# Designing a nanobody against an antitoxin domain

The surface this nanobody covers is largely helical, with hydrophobic side chains bordered by charged ones. It belongs to an antitoxin Xre/MbcA/ParS-like toxin-binding domain-containing protein from Roseobacteraceae. All structures and binding effects described here are computed, not measured.

Target sequence: MKGNIEDLIGISLRTLQAMSESDPLDAEQSSRVWQFAEILGRVEDLMGGREEAEEWLKTPAMALDHRKPIDLLKTHAGREAVEDHLTRLEYGVYA

Starting nanobody: QVQLQESGGGLVQAGGSLRLSCAASGTTFSILLWGWYRQAPGKERELVASIDLFSGTDYADSVKGRFTISRDNAKNTVYLQMNSLKPEDTAVYYCAVLVLYPNPGRPYRIYWGQGTQVTVSS

Modelled complex:
């Protein structure tokens, strides 16, 4: 089973074996890492912790047509759907 | 600075088992990926097994069915259970982690352990 994170951030562990820690990611890879970090932080804030956020991200959600948020994050359209869903949840917390 | 402590290597007879451990310390940042790599004399370093934040795993074809990667979040530790060992598994085994780093200019870092020797005798 392939790891889900490699697909999300566009970094393969097989290619990292040749890189030093000083080698930079290209602009697209850097952007994908930042987008994931931002979403992970939002989910942590909503769910009350990292473990709860991890569970939310891998659990099919009714609001997302029974799709896992972590699988949706692999595409631009899926990321927008997850972000829209998070925004609705965040407004619900304050409403 | 992340520190990685590998343990569990050694000399074992063919057919035997070893369990490698890699404990990470020195960071509160998220570890996104854990990897075990190995390098035999005269060969390139190769990925053996990896596990991610959501327990997704990957294995080199040469170890599938014999090696199992797992992690313990409470101890911030990753394990490699190596069964049915063969002489060709002889190598230095390295733990590596990809850490999410909250710096927009460099949003990740990779850290490597110093390695642990595994020797499988026939």
């Amino acid at each position: 089973m392939k790891g889900n994170i490699e697909d999300l951030i566009g970094i393969s562990l097989r290619t990292l074996q040749a890189m030093s820690e000083s080698d930079p990611l290209d602009a697209e890879q850097s952007s994908r890492v930042w987008q994931f970090a931002e979403i992970l932080g939002r989910v942590e804030d909503l769910m009350g912790g990292r473990e709860e956020a991890e569970e939310w991200l891998k659990t099919p959600a009714m609001a997302l047509d029974h799709r896992k948020p972590i699988d949706l994050l692999k595409t631009h359209a899926g990321r927008e759907a997850v972000e829209d869903h998070l925004t609705r949840l965040e407004y619900g917390v304050y409403a | 600075q992340v520190q990685l402590q590998e343990s569990g290597g050694g000399l074992v007879q063919a057919g035997g088992s070893l369990r490698l451990s890699c404990a990470a310390s020195g960071t509160t940042f998220s570890i996104l990926l854990w990897g075990w790599y190995r390098q035999a004399p005269g060969k390139e370093r190769e990925l053996v097994a990896s596990i991610d934040l959501f327990s997704g795993t990957d294995y080199a074809d040469s170890v599938k069915g014999r090696f199992t990667i797992s992690r313990d979040n409470a101890k911030n530790t990753v394990y490699l259970q190596m069964n049915s060992l063969k002489p060709e598994d002889t190598a230095v085994y390295y733990c590596a982690v990809l850490v999410l780093y909250p710096n927009p200019g460099r949003p990740y870092r990779i850290y490597w352990g110093q390695g642990t020797q595994v020797t499988v005798s026939s």

Numbering runs sequentially along each chain, without an antibody scheme. Each step modifies the reference, the best design so far, and is compared with it.

## Step 1

Problem: What does Ser30Trp do in the binder's CDR1 loop?

Solution: It scores above the starting design and becomes the reference. Serine offers a hydrogen bond to the target's Arg50, whereas tryptophan lies against Leu40, Glu44, Arg50, Ala53 and Glu54 and hydrogen-bonds to Glu44. The binder's backbone at Thr28 and Phe29 now bonds to Arg50. A large ring with a polar NH seems to suit this mixed patch.

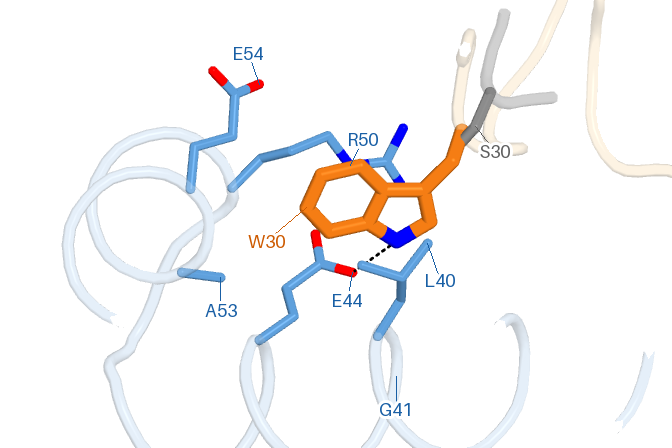
Ser30Trp near target Leu40, Glu44, Arg50 and Glu54, with the old side chain gray, the new one orange and target residues blue. The close-ups each come from a single predicted structure, whose polar contacts are dashed; only those that persist from model to model count as bonds in the text.

## Step 2

Problem: How does Trp30Arg/Leu32Ile/Pro102Arg/Asn103Asp, spanning CDR1 and CDR3, compare?

Solution: It scores level with the reference, which stays. Arg30 finds no stable partner, while Ile32 keeps leucine's contacts with target Ile5 and Phe36. Position 102 trades packing on target Trp34 for salt bridges to Glu38 and Asp45, which may offset the lost tryptophan.

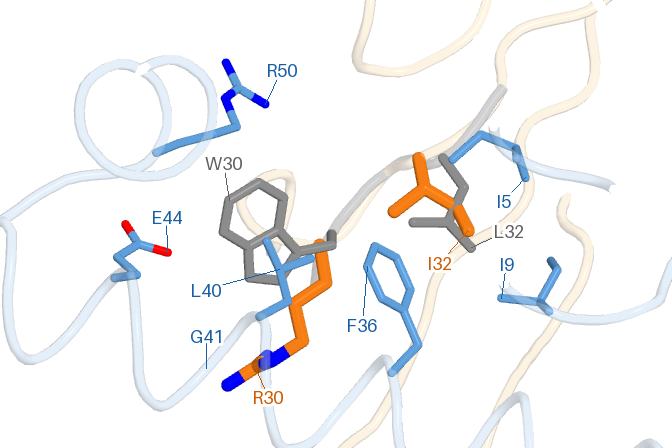
Trp30Arg and Leu32Ile near target Ile5, Phe36, Glu44 and Arg50.

## Step 3

Problem: What follows from Leu33Pro in CDR1?

Solution: The design scores below the reference. Leucine rests on target Leu13, but proline makes no lasting contact, and binder Phe54 loses target Leu8 and Phe36. Proline's constrained backbone may disturb the loop.

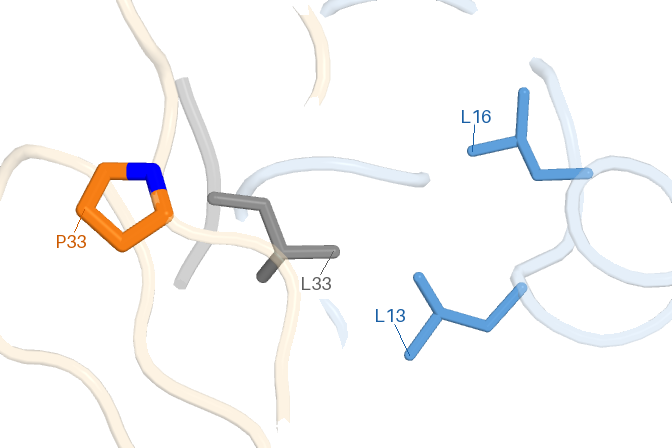
Leu33Pro near target Leu13 and Leu16.

## Step 4

Problem: How does Trp30Ser/Asn103Asp fare?

Solution: This pair scores below the reference. Serine reduces tryptophan's broad contact to a hydrogen bond with target Arg50. Position 103 only grazes target Trp34 either way, so the missing ring is the likelier cause.

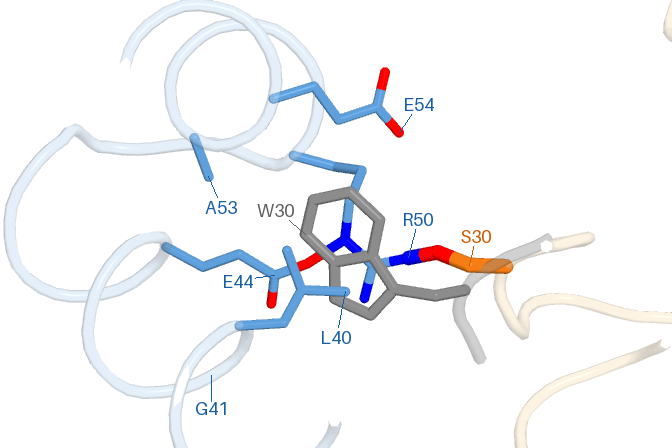
Trp30Ser near target Leu40, Glu44 and Arg50.

## Step 5

Problem: And Trp30Ser/Leu32Ile?

Solution: Again the result scores below the reference. Ile32 preserves the packing against target Ile5 and Phe36, but Ser30 hardly reaches Arg50. This too points to the loss of tryptophan.

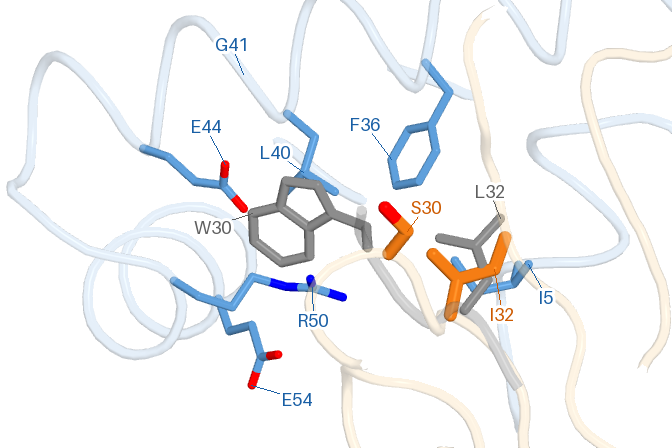
Trp30Ser and Leu32Ile near target Ile5, Phe36 and Arg50.

## Step 6

Problem: What comes of Asp52Asn/Phe54Val/Thr57Arg in CDR2, together with Leu98Val in CDR3?

Solution: The score is about the same, and the reference stays. Asn52 remains beside target Asn4 and Ile5 without aspartate's hydrogen bond. Val54 gives up Leu8, Phe36 and Leu57, keeps Ile70 and adds Lys58, while Arg57 and Val98 contribute little contact. The binder also shifts, which obscures the individual effects.

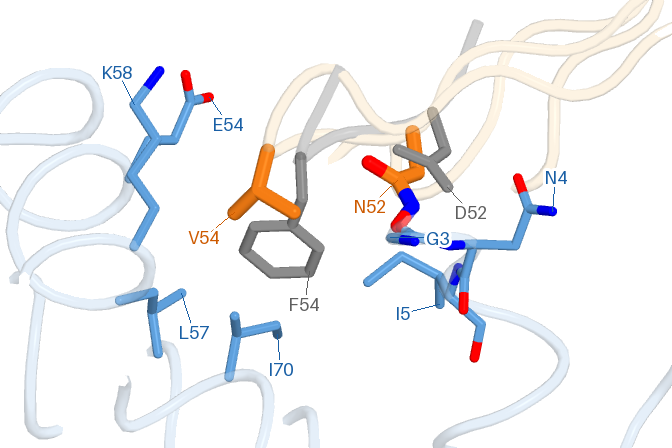
Phe54Val and Asp52Asn near target Asn4, Ile5, Lys58 and Ile70.

## Step 7

Problem: What is the effect of Leu32Gly/Leu33Ile/Leu98Asp/Pro107Leu?

Solution: It scores far below the reference, and no reliable binding position emerges. Glycine removes the side chain that meets target Ile5 and Phe36, and Asp98 puts charge where leucine touches target Leu16. Either could be costly, but neither is tested alone.

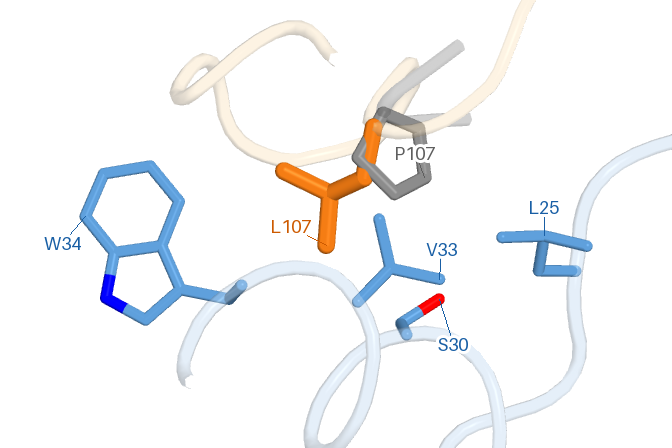
Pro107Leu near target Leu25, Val33 and Trp34.

## Step 8

Problem: Where does Trp30Lys/Asp58Leu/Asn103Ile/Arg106Lys land?

Solution: Far below the reference, with its placement uncertain. The replacements remove the ring at 30 and the arginine that hydrogen-bonds to the backbone of target Glu21. The blame cannot be apportioned.

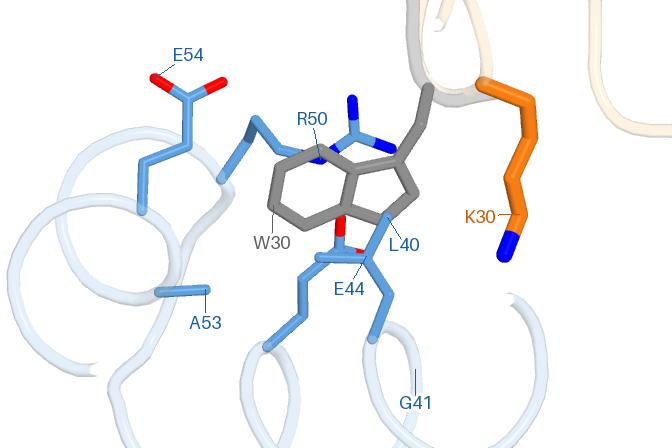
Trp30Lys near target Leu40, Glu44 and Arg50.

## Step 9

Problem: What happens with Trp30Val/Asp58Trp?

Solution: The pair scores far below the reference and has no dependable docking arrangement. Valine is probably too small for tryptophan's patch, and Trp58 adds bulk where aspartate just brushes target Leu13.

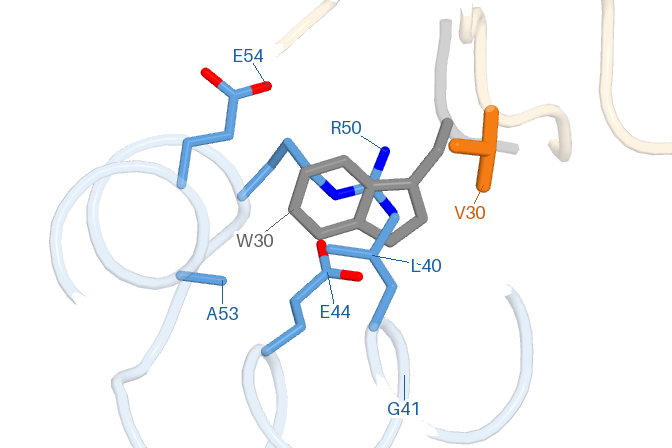
Trp30Val near target Leu40, Ala53 and Glu54.

## Step 10

Problem: What does Pro107Leu do alone in CDR3?

Solution: It scores on a par with the reference and is not kept. Leucine covers target Leu25, Val33 and Trp34 as proline does, and adds Ser30. Either nonpolar residue seems to serve, so this replacement alone does not explain step 7.

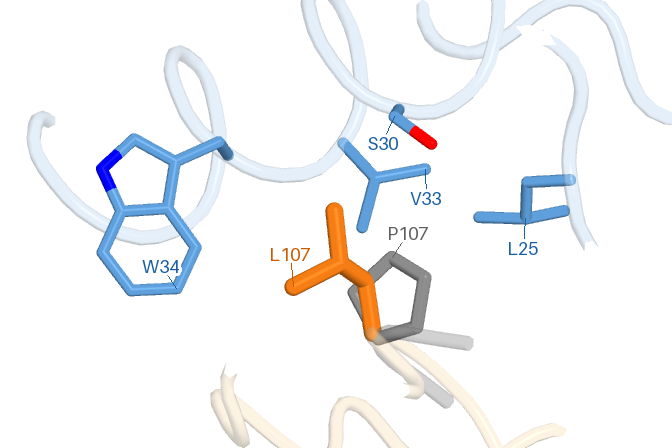
Pro107Leu near target Leu25, Ser30, Val33 and Trp34.

## Step 11

Problem: How does Trp30Tyr/Leu32Tyr/Asp58Ser/Pro102Thr perform?

Solution: It scores far below the reference, and its placement is unresolved. Tyr30 may not reproduce tryptophan's fit, or Tyr32 may crowd target Ile5 and Phe36. The other replacements could also contribute.

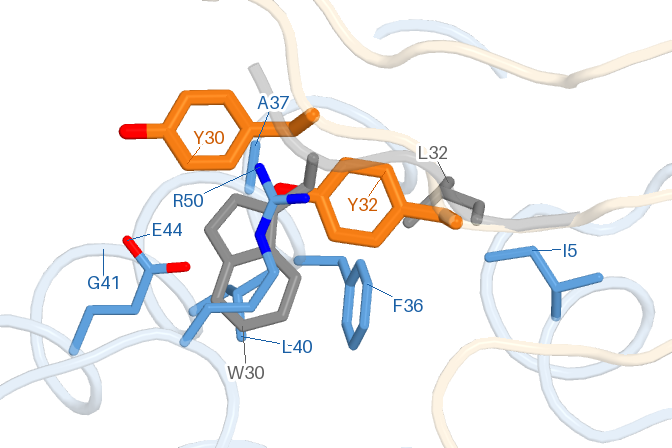
Trp30Tyr and Leu32Tyr near target Ile5, Phe36, Leu40 and Glu44.

## Step 12

Problem: What about Trp30Thr with Ile110Leu in CDR3?

Solution: This design scores below the reference, with no trustworthy model of the complex. Ile110 only skims target Leu16 and Met19, so shrinking residue 30 is the more plausible cause.

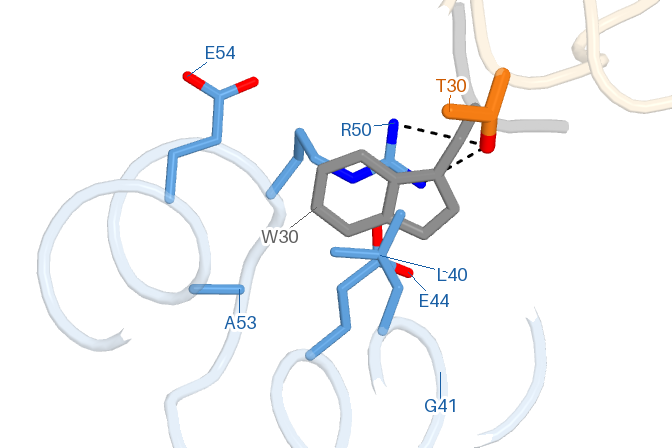
Trp30Thr near target Leu40, Glu44 and Arg50.

## Step 13

Problem: What does Leu33Glu/Gly56Ser do across CDR1 and CDR2?

Solution: It scores far above the reference and takes its place. Glu33 keeps leucine's contact with target Leu13 and adds a hydrogen bond to its backbone. Leu13 begins a helix, where exposed NH groups can welcome a carboxylate. Ser56 bonds to the backbone of target Asn4, whereas glycine only brushes Met1 and Lys2. Binder Leu47 also engages target Leu13, Arg14 and Gln17. Both new backbone bonds plausibly help, but their effects are not separated.

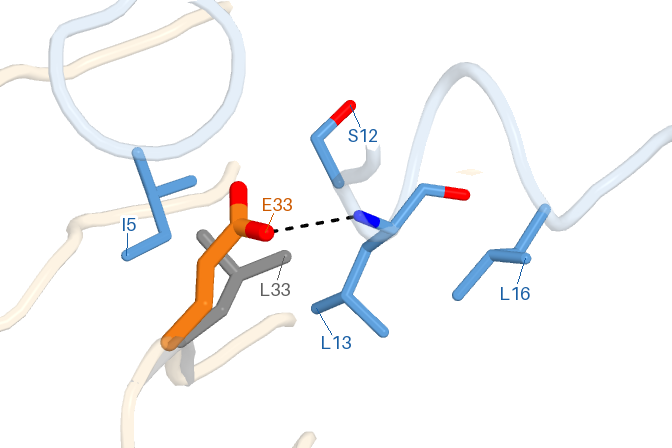
Leu33Glu near target Ser12, Leu13 and Leu16.

## Step 14

Problem: How does Glu33Ile/Trp34Ala/Asp58Tyr/Pro107Gln compare?

Solution: The combination scores far below the reference and cannot be placed reliably. Ile33 cannot make glutamate's hydrogen bond, and Tyr58 cannot make the salt bridge that Asp58 now forms with target Arg14. Binder Trp34 has little target contact but may support the nanobody's own structure.

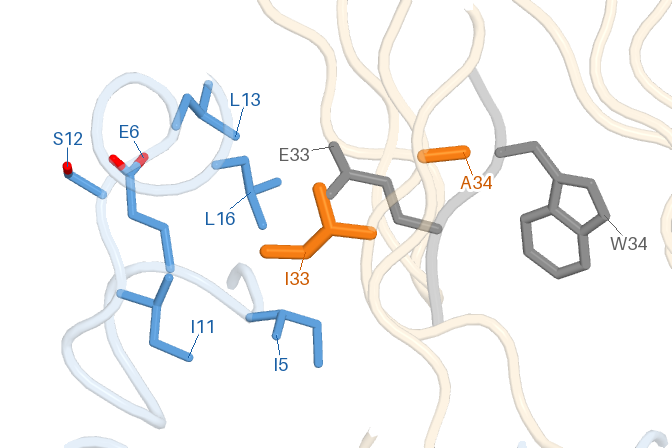
Glu33Ile and Trp34Ala near target Ile5, Ser12 and Leu13.

## Step 15

Problem: What is the result of Asn103Ser in CDR3?

Solution: The score is essentially unchanged, and the reference stays. Both side chains scarcely meet target Trp34, consistent with a peripheral position.

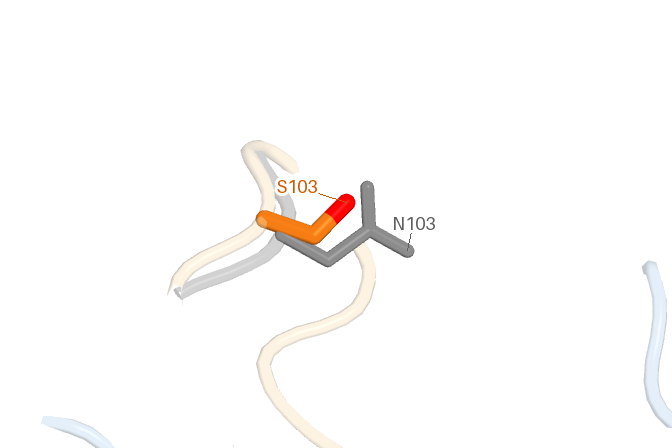
Asn103Ser, with no target residue close enough to draw.

## Step 16

Problem: What does Leu32Ile do by itself?

Solution: It scores alongside the reference and is not adopted. Both isomers rest against target Ile5. In CDR3, Leu100 and Pro104 gain packing while Gly105 and Arg106 lose hydrogen bonds, changes that may cancel.

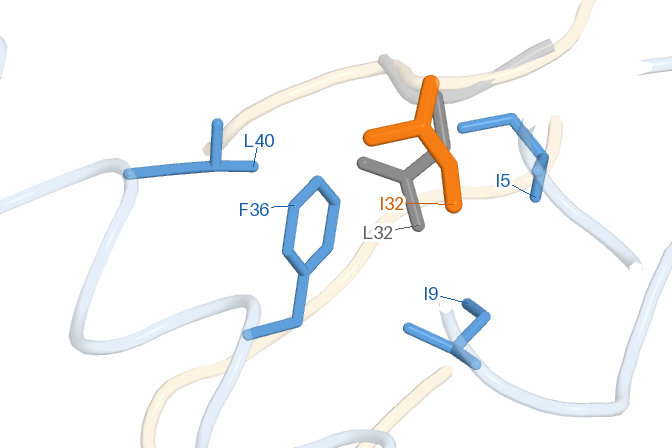
Leu32Ile near target Ile5, Ile9, Phe36 and Leu40.

## Step 17

Problem: How does Leu32Ile/Tyr101Gly/Asn103Ser/Gly105Ser fare?

Solution: It scores above the reference, and all four replacements carry forward. Ile32 still meets target Ile5, and positions 101 and 103 remain marginal. Ser105 loses glycine's hydrogen bonds to target Leu25 and Ser30, while binder Leu100 gains Phe36 and Pro104 gains Trp34. Step 16 shows similar gains without improving, so contacts do not explain this result. Since Leu32Ile and Asn103Ser are each neutral alone, the benefit may come from the other two or from the combination.

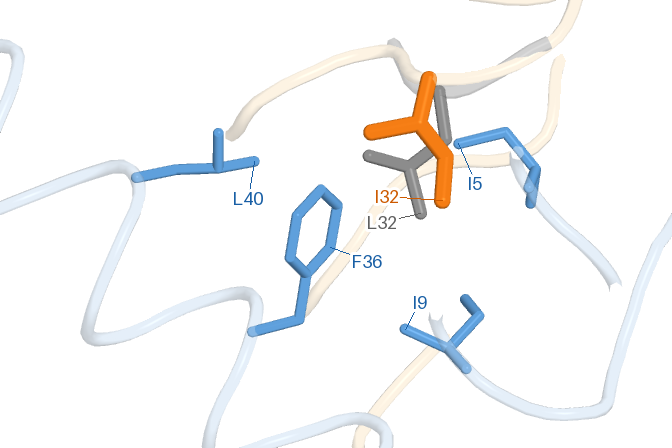
Leu32Ile beside target Ile5, Ile9, Phe36 and Leu40.

## Step 18

Problem: What follows from Asp52Ile in CDR2?

Solution: The design scores below the reference. Isoleucine still touches target Ile5 but loses aspartate's hydrogen bond to its backbone, and binder Glu33 loses its bond to Leu13. Together with the asparagine tolerated in step 6, this suggests a preference for a small polar residue.

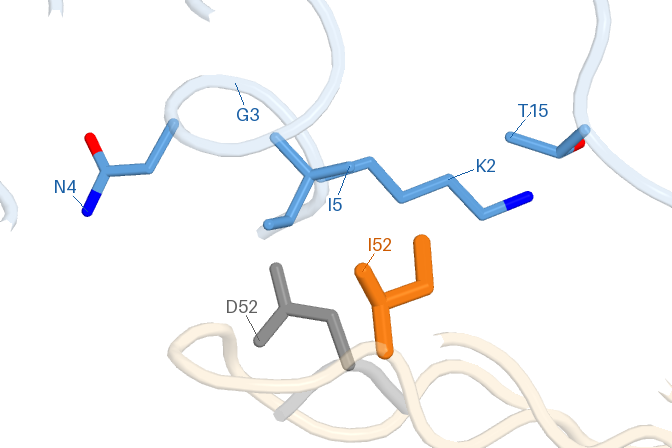
Asp52Ile near target Gly3, Asn4 and Ile5.

## The final design

The best design comes from step 17 and scores far above the start, with a confidently predicted interface. It carries Ser30Trp/Leu32Ile/Leu33Glu/Gly56Ser/Tyr101Gly/Asn103Ser/Gly105Ser.

Final sequence: QVQLQESGGGLVQAGGSLRLSCAASGTTFWIIEWGWYRQAPGKERELVASIDLFSSTDYADSVKGRFTISRDNAKNTVYLQMNSLKPEDTAVYYCAVLVLGPSPSRPYRIYWGQGTQVTVSS

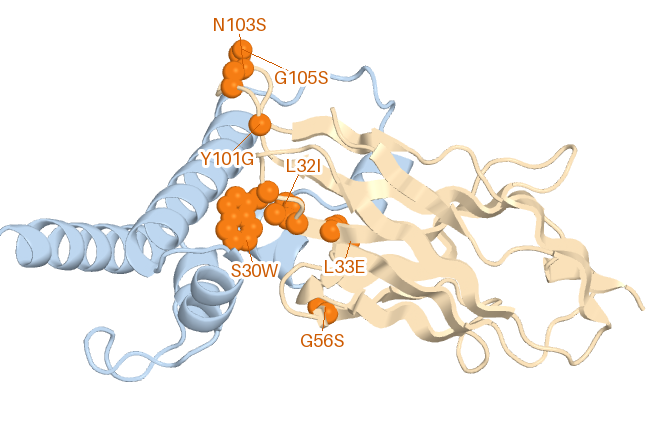
The final complex, with the target pale blue, the binder pale orange and side chains that differ from the start as orange spheres.

## What this target wants

The predictions favor tryptophan at binder position 30, spread over the target patch around Leu40, Glu44 and Arg50. They also favor polar partners for the target's backbone: Asp52 at Ile5, and Glu33 at Leu13, introduced together with Ser56. In the final model, binder Asp58 and Arg71 form salt bridges with target Arg14 and Glu54.

Nonpolar side chains carry much of the remaining interface. Leucine or isoleucine at 32 meets target Ile5, and proline or leucine at 107 covers Val33 and Trp34. Binder Phe54 and Leu100 lie against target Phe36, while Leu98 and Ile110 meet Leu13.

The predictions argue against small residues at 30, proline at 33 and isoleucine at 52. Every design replacing Asp58 scores far below its reference, though always with other replacements present, so that warning is less certain.